The structures and the shifts in binding described here were all computed with a prediction model; none were measured in the lab.

Target, PTS transporter subunit EIIB from Bacillales (possibly one domain of it): KKGGTASSEQPKSTVNEYDDKAAYYLKGLGSKENIKDVTNCTTRLRLTVNDESKVQDSSYFTHNQMAHGLVKSGKSVQVVVGMSVSQVREAFEHLVYEEER

Starting nanobody, the first reference, numbered sequentially rather than by an antibody scheme: EVQLVESGGGLVQPGGSLRLSCAASGFTISNYLMAWFRQAPGKEREFVAESLSKDSIRYGASVVGRFTMSRDDSKNTVYLQMNSLRAEDTAVYYCAAVYISDDDDGPIYWGQGTLVTVSS

## I57H

I57 sat in CDR2 of the nanobody, at the edge of the interface, where it made only slight contact with the target's loop residue Q65. The swap replaced a greasy, branched side chain with a polar aromatic one.

The variant was predicted to be tolerated, ranking about level with the reference, which stayed as it was. H57 made the same slight contact with Q65. At such a lightly used position, the change in polarity probably had little to act on.

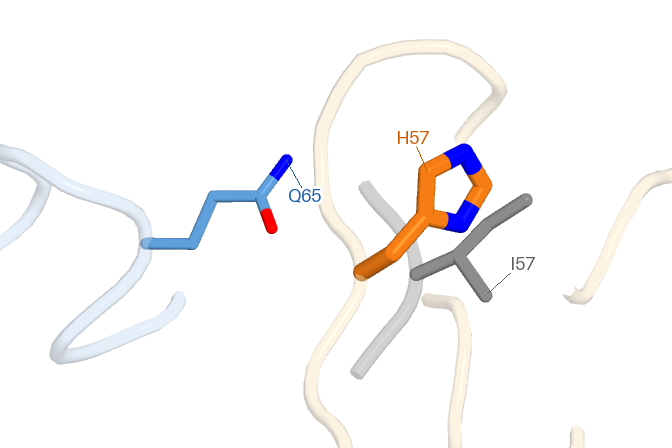
The I57H swap, with the old side chain in gray, the new one in orange and target residue Q65 in blue. In every panel, a dashed line is a polar contact in that particular model; the discussion ignores those that don't recur across predictions.

## D55A

D55, also in CDR2, made a marginal contact with target Q65. The swap to alanine removed the acidic group and most of the side chain.

This too was predicted to be neutral, and the reference was kept. A55 had no steady contact with the target, and binder residue A35 lost its packing against M83. The acid at 55 was probably contributing little to predicted binding.

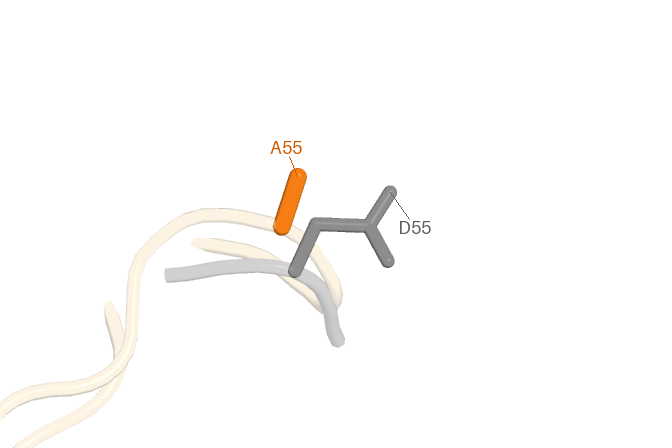
The D55A swap, with no target residue close enough to be drawn.

## S101Y

S101 lay in CDR3, where its backbone hydrogen-bonded to R44, a target strand residue. The swap put a large aromatic side chain in place of a small polar one.

The variant ranked better than the reference and replaced it. Y101 kept the backbone hydrogen bond to R44, but its new side chain had no listed contact of its own. Elsewhere, I100 gained packing against V80, A96 gained packing against M83, and the backbone of D55 picked up a hydrogen bond to Q65, while V98 lost its contact with T42. The contacts don't show why tyrosine itself should help.

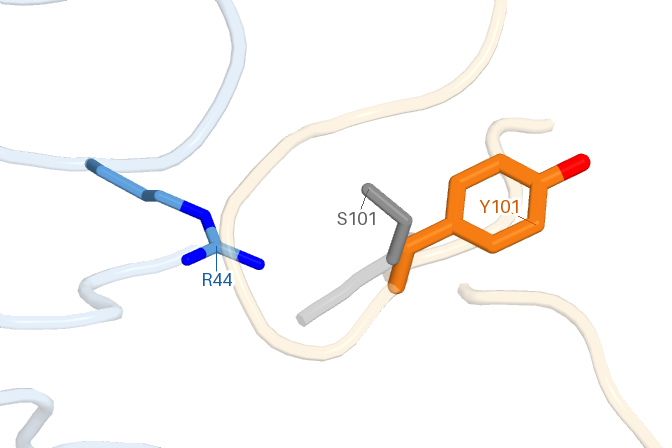
The S101Y swap beside target residue R44.

## R58H

In the new reference, R58 of CDR2 reached a busy patch of the target. Its side chain hydrogen-bonded to H68 and to the backbones of Q65 and A67, and packed against A67 and H68. It also placed its positive charge near that of the target's helix residue K21. The swap to histidine gave a shorter side chain that is mostly uncharged at neutral pH.

The variant was predicted to be advantageous and became the reference. H58 kept the hydrogen bonds to H68 and to the Q65 backbone, and packed against Q65, A67 and H68. Easing the repulsion with K21 while keeping most of the polar contacts is a likely reason.

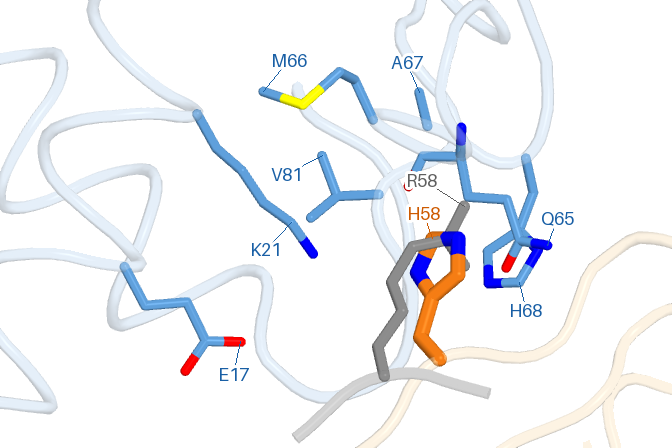
The R58H swap with target residues E17, K21, Q65, M66, A67, H68 and V81.

## L52T

L52 of CDR2 packed against H68, a strand residue of the target. The swap to threonine traded a greasy side chain for a smaller one carrying a hydroxyl.

The variant was predicted to be tolerated, with no clear gain or loss, so the reference stayed. T52 still packed against H68 and added a hydrogen bond to it, while L33 lost its packing against H68 and G82. The new polar contact may have offset the lost greasy surface.

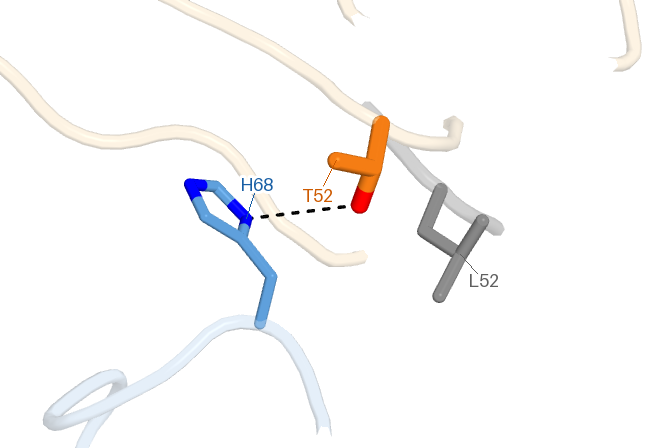
The L52T swap beside target residue H68.

## A35H/L52D/D103E/G106D

Four swaps came together. A35 in CDR1 made slight contact with M83, and L52 packed against H68. In CDR3, the backbone of D103 hydrogen-bonded to R46 and Q78, and G106 lay close to T42 without real packing. The swaps brought in a histidine, two new acids and a longer acid in place of an existing one.

The combination was predicted to be strongly damaging and was dropped. The binder's pose shifted. H35 packed against M83 and D52 hydrogen-bonded to H68, but the backbone of E103 kept only its bond to Q78, and L33 lost G82 and M83. The shift may reflect a poor fit for one or more of the new side chains, but nothing here shows which.

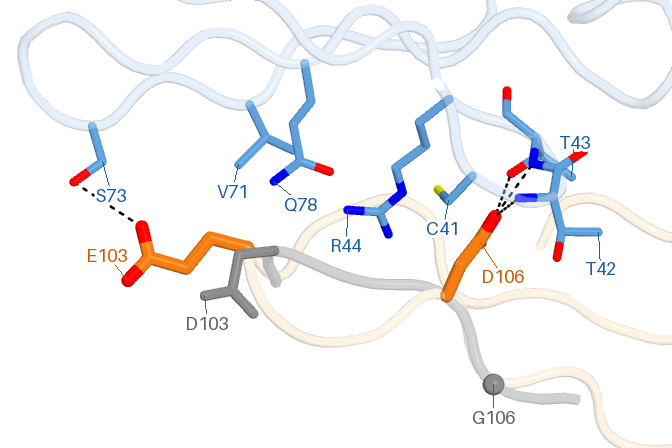
The D103E and G106D swaps with target residues C41, T42, T43, R44, V71, S73 and Q78.

## E50M/V98I/G106R/I108V

This variant changed E50 in CDR2 and three CDR3 residues. The side chain of E50 hydrogen-bonded to H68 and to the backbone of M83, and packed against H68 and G82. V98 and I108 both packed against T42 and M83, while G106 only neared T42.

It ranked far worse, and the reference was unchanged. The model could not place the variant reliably against the target, so its new contacts can't be read. E50M removed a charged group that had been making two kinds of hydrogen bond, which may have contributed, but the four swaps were not separated.

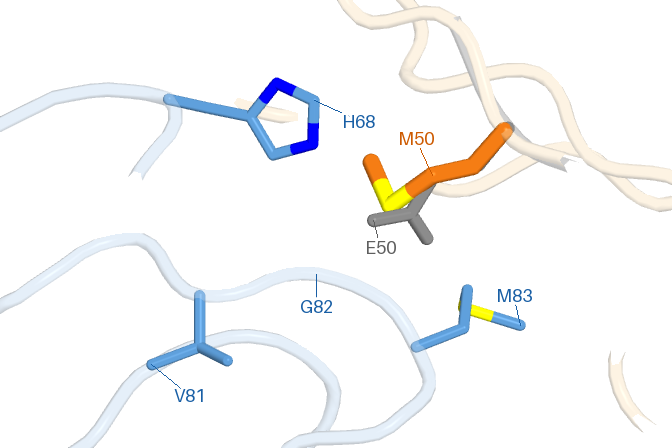
The E50M swap, with the variant laid onto the earlier design's pose, beside target residues H68, V81, G82 and M83.

## I100V

I100 of CDR3 packed against T43, a loop residue of the target. Valine kept the branched, greasy character but was one carbon smaller.

The swap was predicted to be neutral, and the reference held its place. V100 touched T43, R44 and V80 only lightly. L33 lost packing against T43 and G82, and the backbone of D103 lost its bond to Q78. The similar character of the two side chains probably explains the small effect.

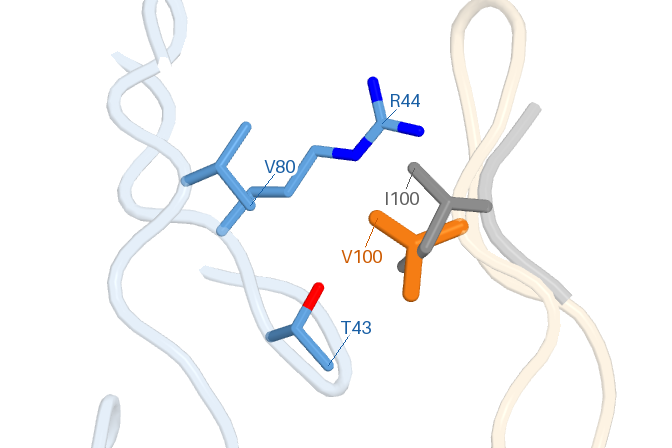
The I100V swap with target residues T43, R44 and V80.

## D104Y

D104 of CDR3 formed a salt bridge with R46, a strand residue of the target, and its backbone hydrogen-bonded to R44. The swap replaced the acid with a large, uncharged aromatic side chain.

The variant ranked about the same as the reference, which was kept. Y104 retained the backbone bond to R44 but lost the salt bridge. Packing of D105 against R44 and the backbone bond from D103 to Q78 disappeared as well. The salt bridge to R46 was probably not essential to predicted binding.

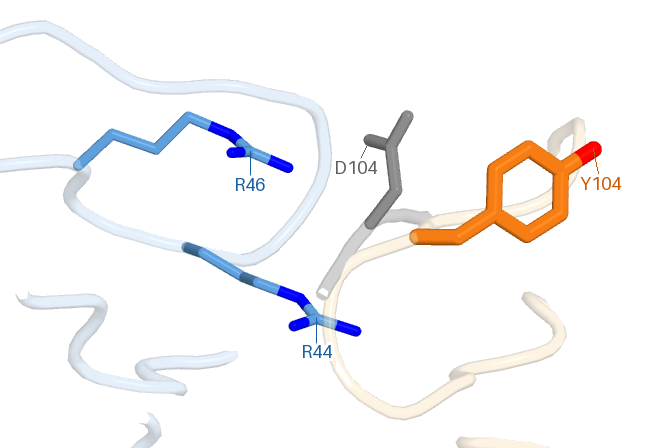
The D104Y swap beside target residues R44 and R46.

## V98T

V98 of CDR3 packed against T42 and M83, both in target loops. Threonine is close to valine in size and shape but carries a hydroxyl.

The variant was predicted to be damaging, and the reference stayed. T98 still packed against M83 but no longer against T42. D105 also lost its packing against R44, and the backbone of D103 its bond to Q78. Because the two side chains are so alike in size, the added polarity is the likelier problem.

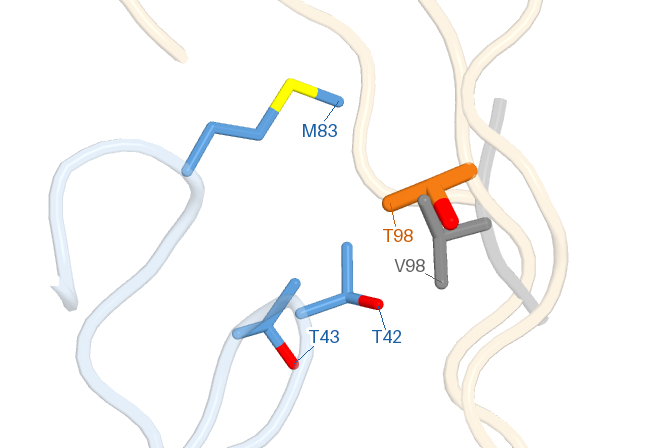
The V98T swap with target residues T42, T43 and M83.

## Y101G/D102P/D104E/I108V

All four swaps fell in CDR3. The backbones of Y101, D102 and D104 each hydrogen-bonded to R44. The side chain of D104 also held its salt bridge with R46, and I108 packed against T42 and M83. The set removed the tyrosine gained earlier, introduced a proline, lengthened one acid and trimmed one greasy side chain.

The combination ranked better and became the new reference. G101 and E104 kept their backbone bonds to R44. P102 lost its bond and only brushed R44 and V71, the salt bridge to R46 was gone, and V108 sat more loosely near T42 and M83. Fewer contacts with a better predicted outcome leaves the gain unexplained, and it can't be assigned to any one swap.

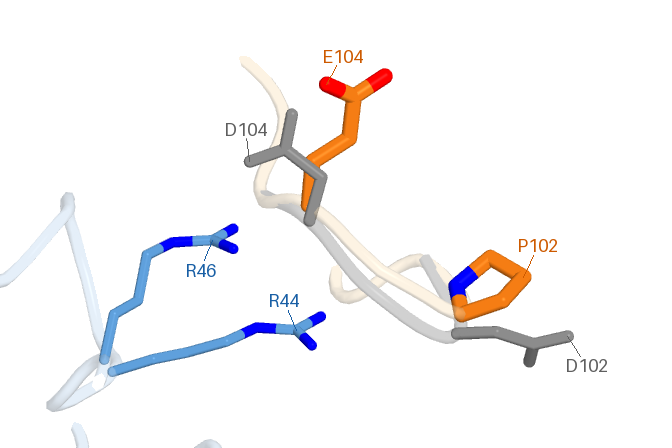
The D104E and D102P swaps with target residues R44 and R46.

## D103E

D103 of CDR3 hydrogen-bonded to R46 through its backbone and to Q78 through its side chain. Glutamate kept the negative charge on a side chain one carbon longer.

The swap was predicted to be tolerated, and the reference was retained. E103 met both R46 and Q78 through its backbone. With the charge unchanged and both partners still engaged, a small effect is unsurprising.

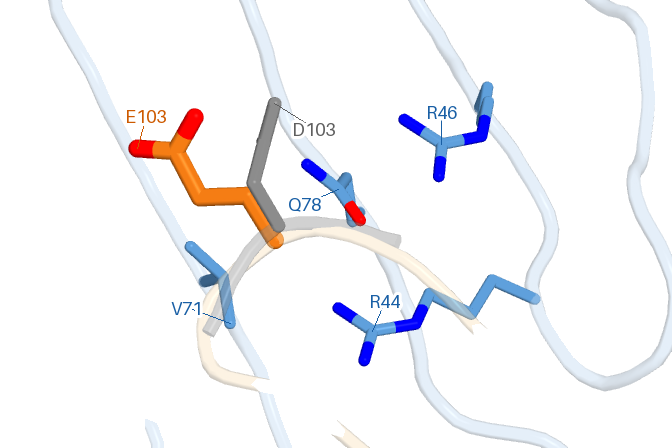
The D103E swap with target residues R44, R46, V71 and Q78.

## L33R

L33 of CDR1 packed against H68, G82 and M83 of the target. The swap replaced this greasy side chain with a long, positively charged one.

The variant was predicted to be strongly damaging, and the reference did not change. The model gave no reliable placement against the target, so there are no new contacts to interpret. Arginine's charge and length probably suit this greasy contact poorly.

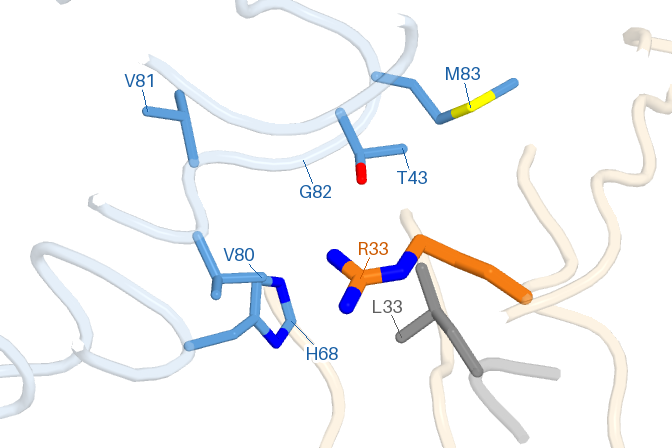
The L33R swap with target residues T43, H68, V80, V81, G82 and M83.

## L52F/D55E/Y59L/G106S

Three of these swaps were in CDR2 and one in CDR3. L52 packed against H68, while D55, Y59 and G106 made only slight contact with Q65, E17 and T42 respectively. The set enlarged one greasy residue, lengthened an acid, removed an aromatic ring and added a small polar side chain.

The combination ranked far worse and was not carried forward. F52 still packed against H68, and the backbone of E55 gained a hydrogen bond to Q65. L59 lost steady contact, S106 stayed only near T42, and D105 lost its side-chain bond to the T42 backbone. These modest changes don't account for so large a predicted loss, nor do they show which swap caused it.

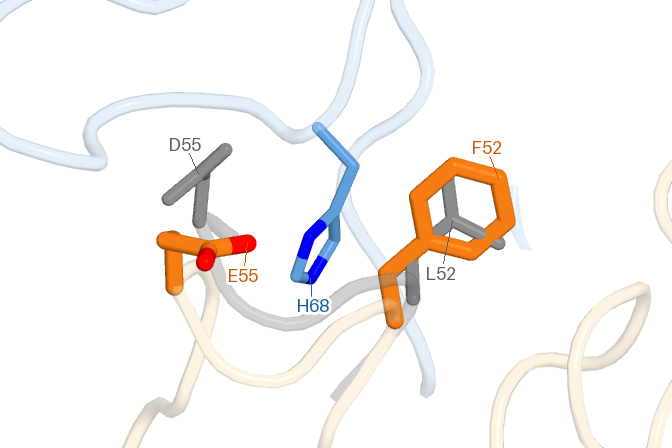
The L52F and D55E swaps beside target residue H68.

## D105E

D105 of CDR3 was densely connected to the target. Its side chain formed a salt bridge with R44, hydrogen-bonded to T43 and to the backbones of T42 and T43, and packed against both threonines. Glutamate kept the charge but added one carbon of length.

The variant ranked worse, so the reference remained. E105 kept all of those interactions, added a hydrogen bond to T42 and packed against C41. The backbone of E104 lost its bond to R44. The contacts at 105 don't explain the decline; the extra length may simply fit less well.

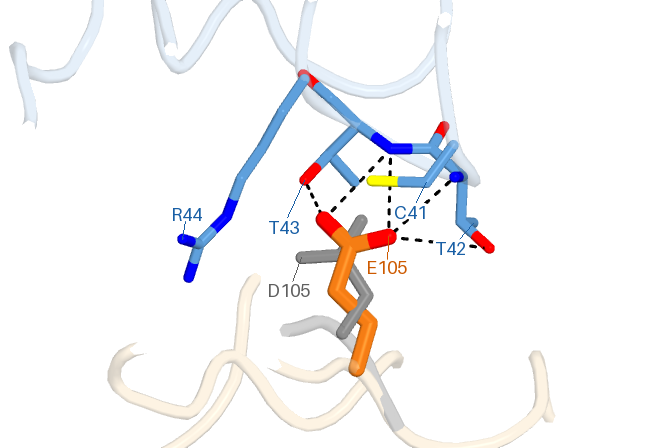
The D105E swap with target residues C41, T42, T43 and R44.

## S56N/I57F/I100L/G101A

Two CDR2 swaps and two CDR3 swaps were made together. The side chain of S56 hydrogen-bonded to H68, the backbones of I57 and G101 bonded to Q65 and R44, and I100 packed against T43.

The set was predicted to be neutral overall, leaving the reference in place. N56 packed against Q65 instead of bonding to H68, and F57 made only light contact with Q65. L100 packed against T43 and H68, and A101 kept the backbone bond to R44. Around them, F47 gained M83 and S84, while L33 and E50 lost packing against H68. Gains and losses may have balanced, so the result doesn't show that each swap was harmless alone.

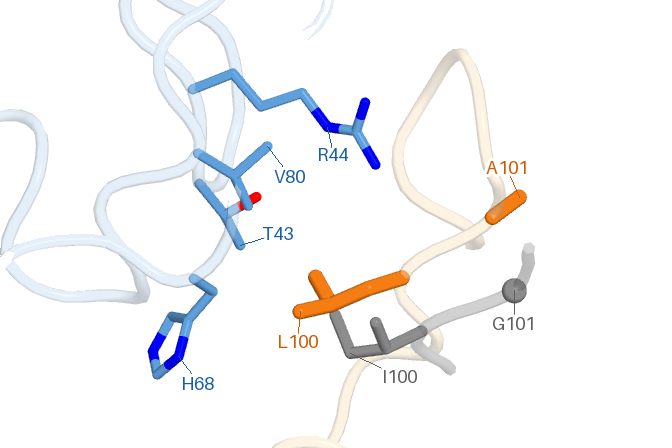
The I100L and G101A swaps, with the old binder laid onto the new pose, beside target residues T43, R44, H68 and V80.

## L33Y

L33 again packed against H68, G82 and M83. Here the swap brought in a larger aromatic side chain with a hydroxyl.

The variant was predicted to be strongly damaging, and the reference was kept. Y33 nonetheless packed against T43, H68, G82 and M83, and hydrogen-bonded to H68 and to the backbone of M83. The longer contact list doesn't explain the loss. Like arginine, tyrosine is larger and more polar than leucine, which may be what this position disfavors.

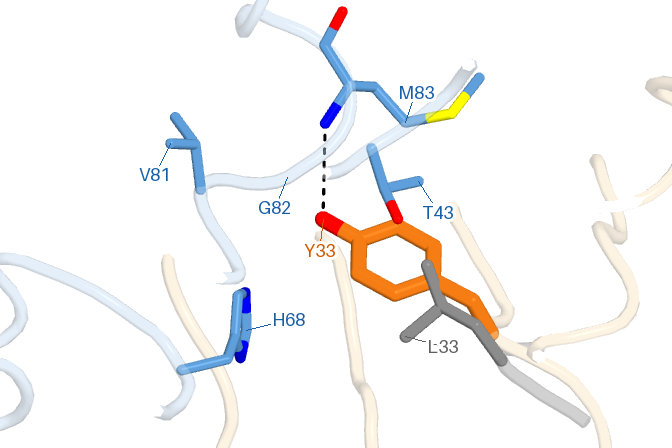
The L33Y swap with target residues T43, H68, V81, G82 and M83.

## I100F

I100 packed against T43 in the reference. Phenylalanine kept the greasy character but added a broad aromatic ring.

The variant was predicted to be advantageous and became the reference. F100 packed against R44 and V80 instead of T43. V98 gained packing against T43 and D105 against C41, while L33 lost H68 and G82. The larger aromatic surface against R44 and V80 is a plausible source of the gain.

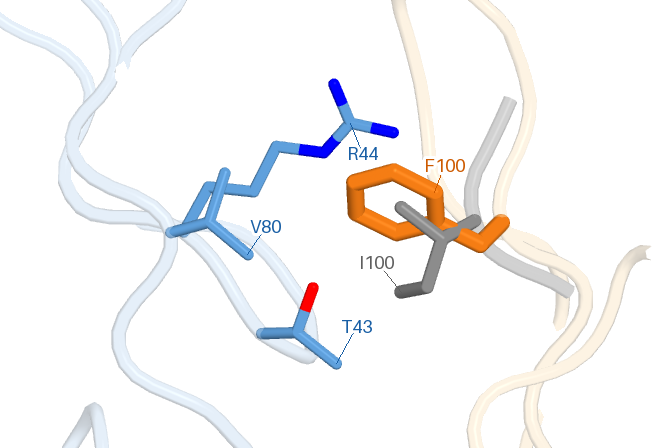
The I100F swap with target residues T43, R44 and V80.

## The overall best

The I100F variant finished as the best design, ranking far better than the starting nanobody. It differed from the start by R58H, I100F, S101G, D102P, D104E and I108V.

Final nanobody: EVQLVESGGGLVQPGGSLRLSCAASGFTISNYLMAWFRQAPGKEREFVAESLSKDSIHYGASVVGRFTMSRDDSKNTVYLQMNSLRAEDTAVYYCAAVYFGPDEDGPVYWGQGTLVTVSS

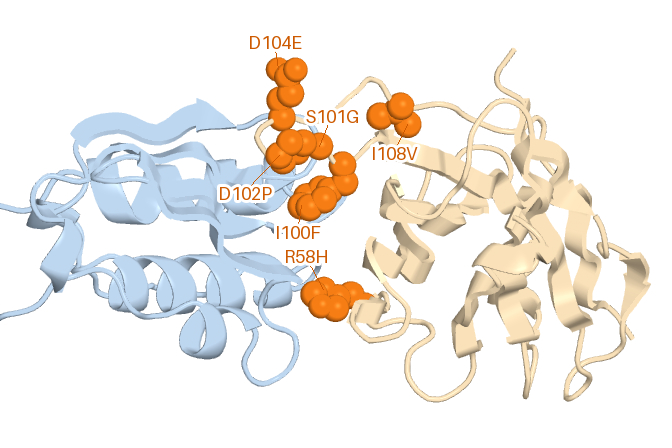
The whole final complex, with the target in pale blue, the binder in pale orange and the side chains that differ from the start as orange spheres.

## What this target wants from a binder

The predictions favor a greasy center ringed by well-placed polar groups. Leucine at 33 should be kept, since both larger, more polar replacements were strongly disfavored. Valine at 98 suits the surface around T42 and M83, where threonine ranked worse. Position 100 accepted valine, but phenylalanine, set against R44 and V80, was the side chain that brought a gain.

Around H68 and Q65, histidine at 58 is favored over arginine, plausibly because it avoids adding positive charge near K21. E50 is worth keeping for its bonds to H68 and the M83 backbone, though its only replacement came in a failed group of four. Position 52 tolerated threonine; aspartate and phenylalanine appeared there only within damaging combinations.

Near R44, aspartate at 105 is favored, and even glutamate ranked worse. Acids elsewhere in CDR3 look less critical: 103 accepted glutamate, and 104 accepted tyrosine despite losing the salt bridge to R46. Glycine at 101, proline at 102, glutamate at 104 and valine at 108 are favored as a set, with no separate credit due to any of them.

At the CDR2 edge, 55 and 57 tolerated single swaps and offer little obvious leverage. Position 106 deserves caution, because every replacement of its glycine came in a strongly damaging group, though none was tested alone. The broader lesson is that a longer list of contacts did not guarantee a better prediction: L33Y gained several and still ranked far worse.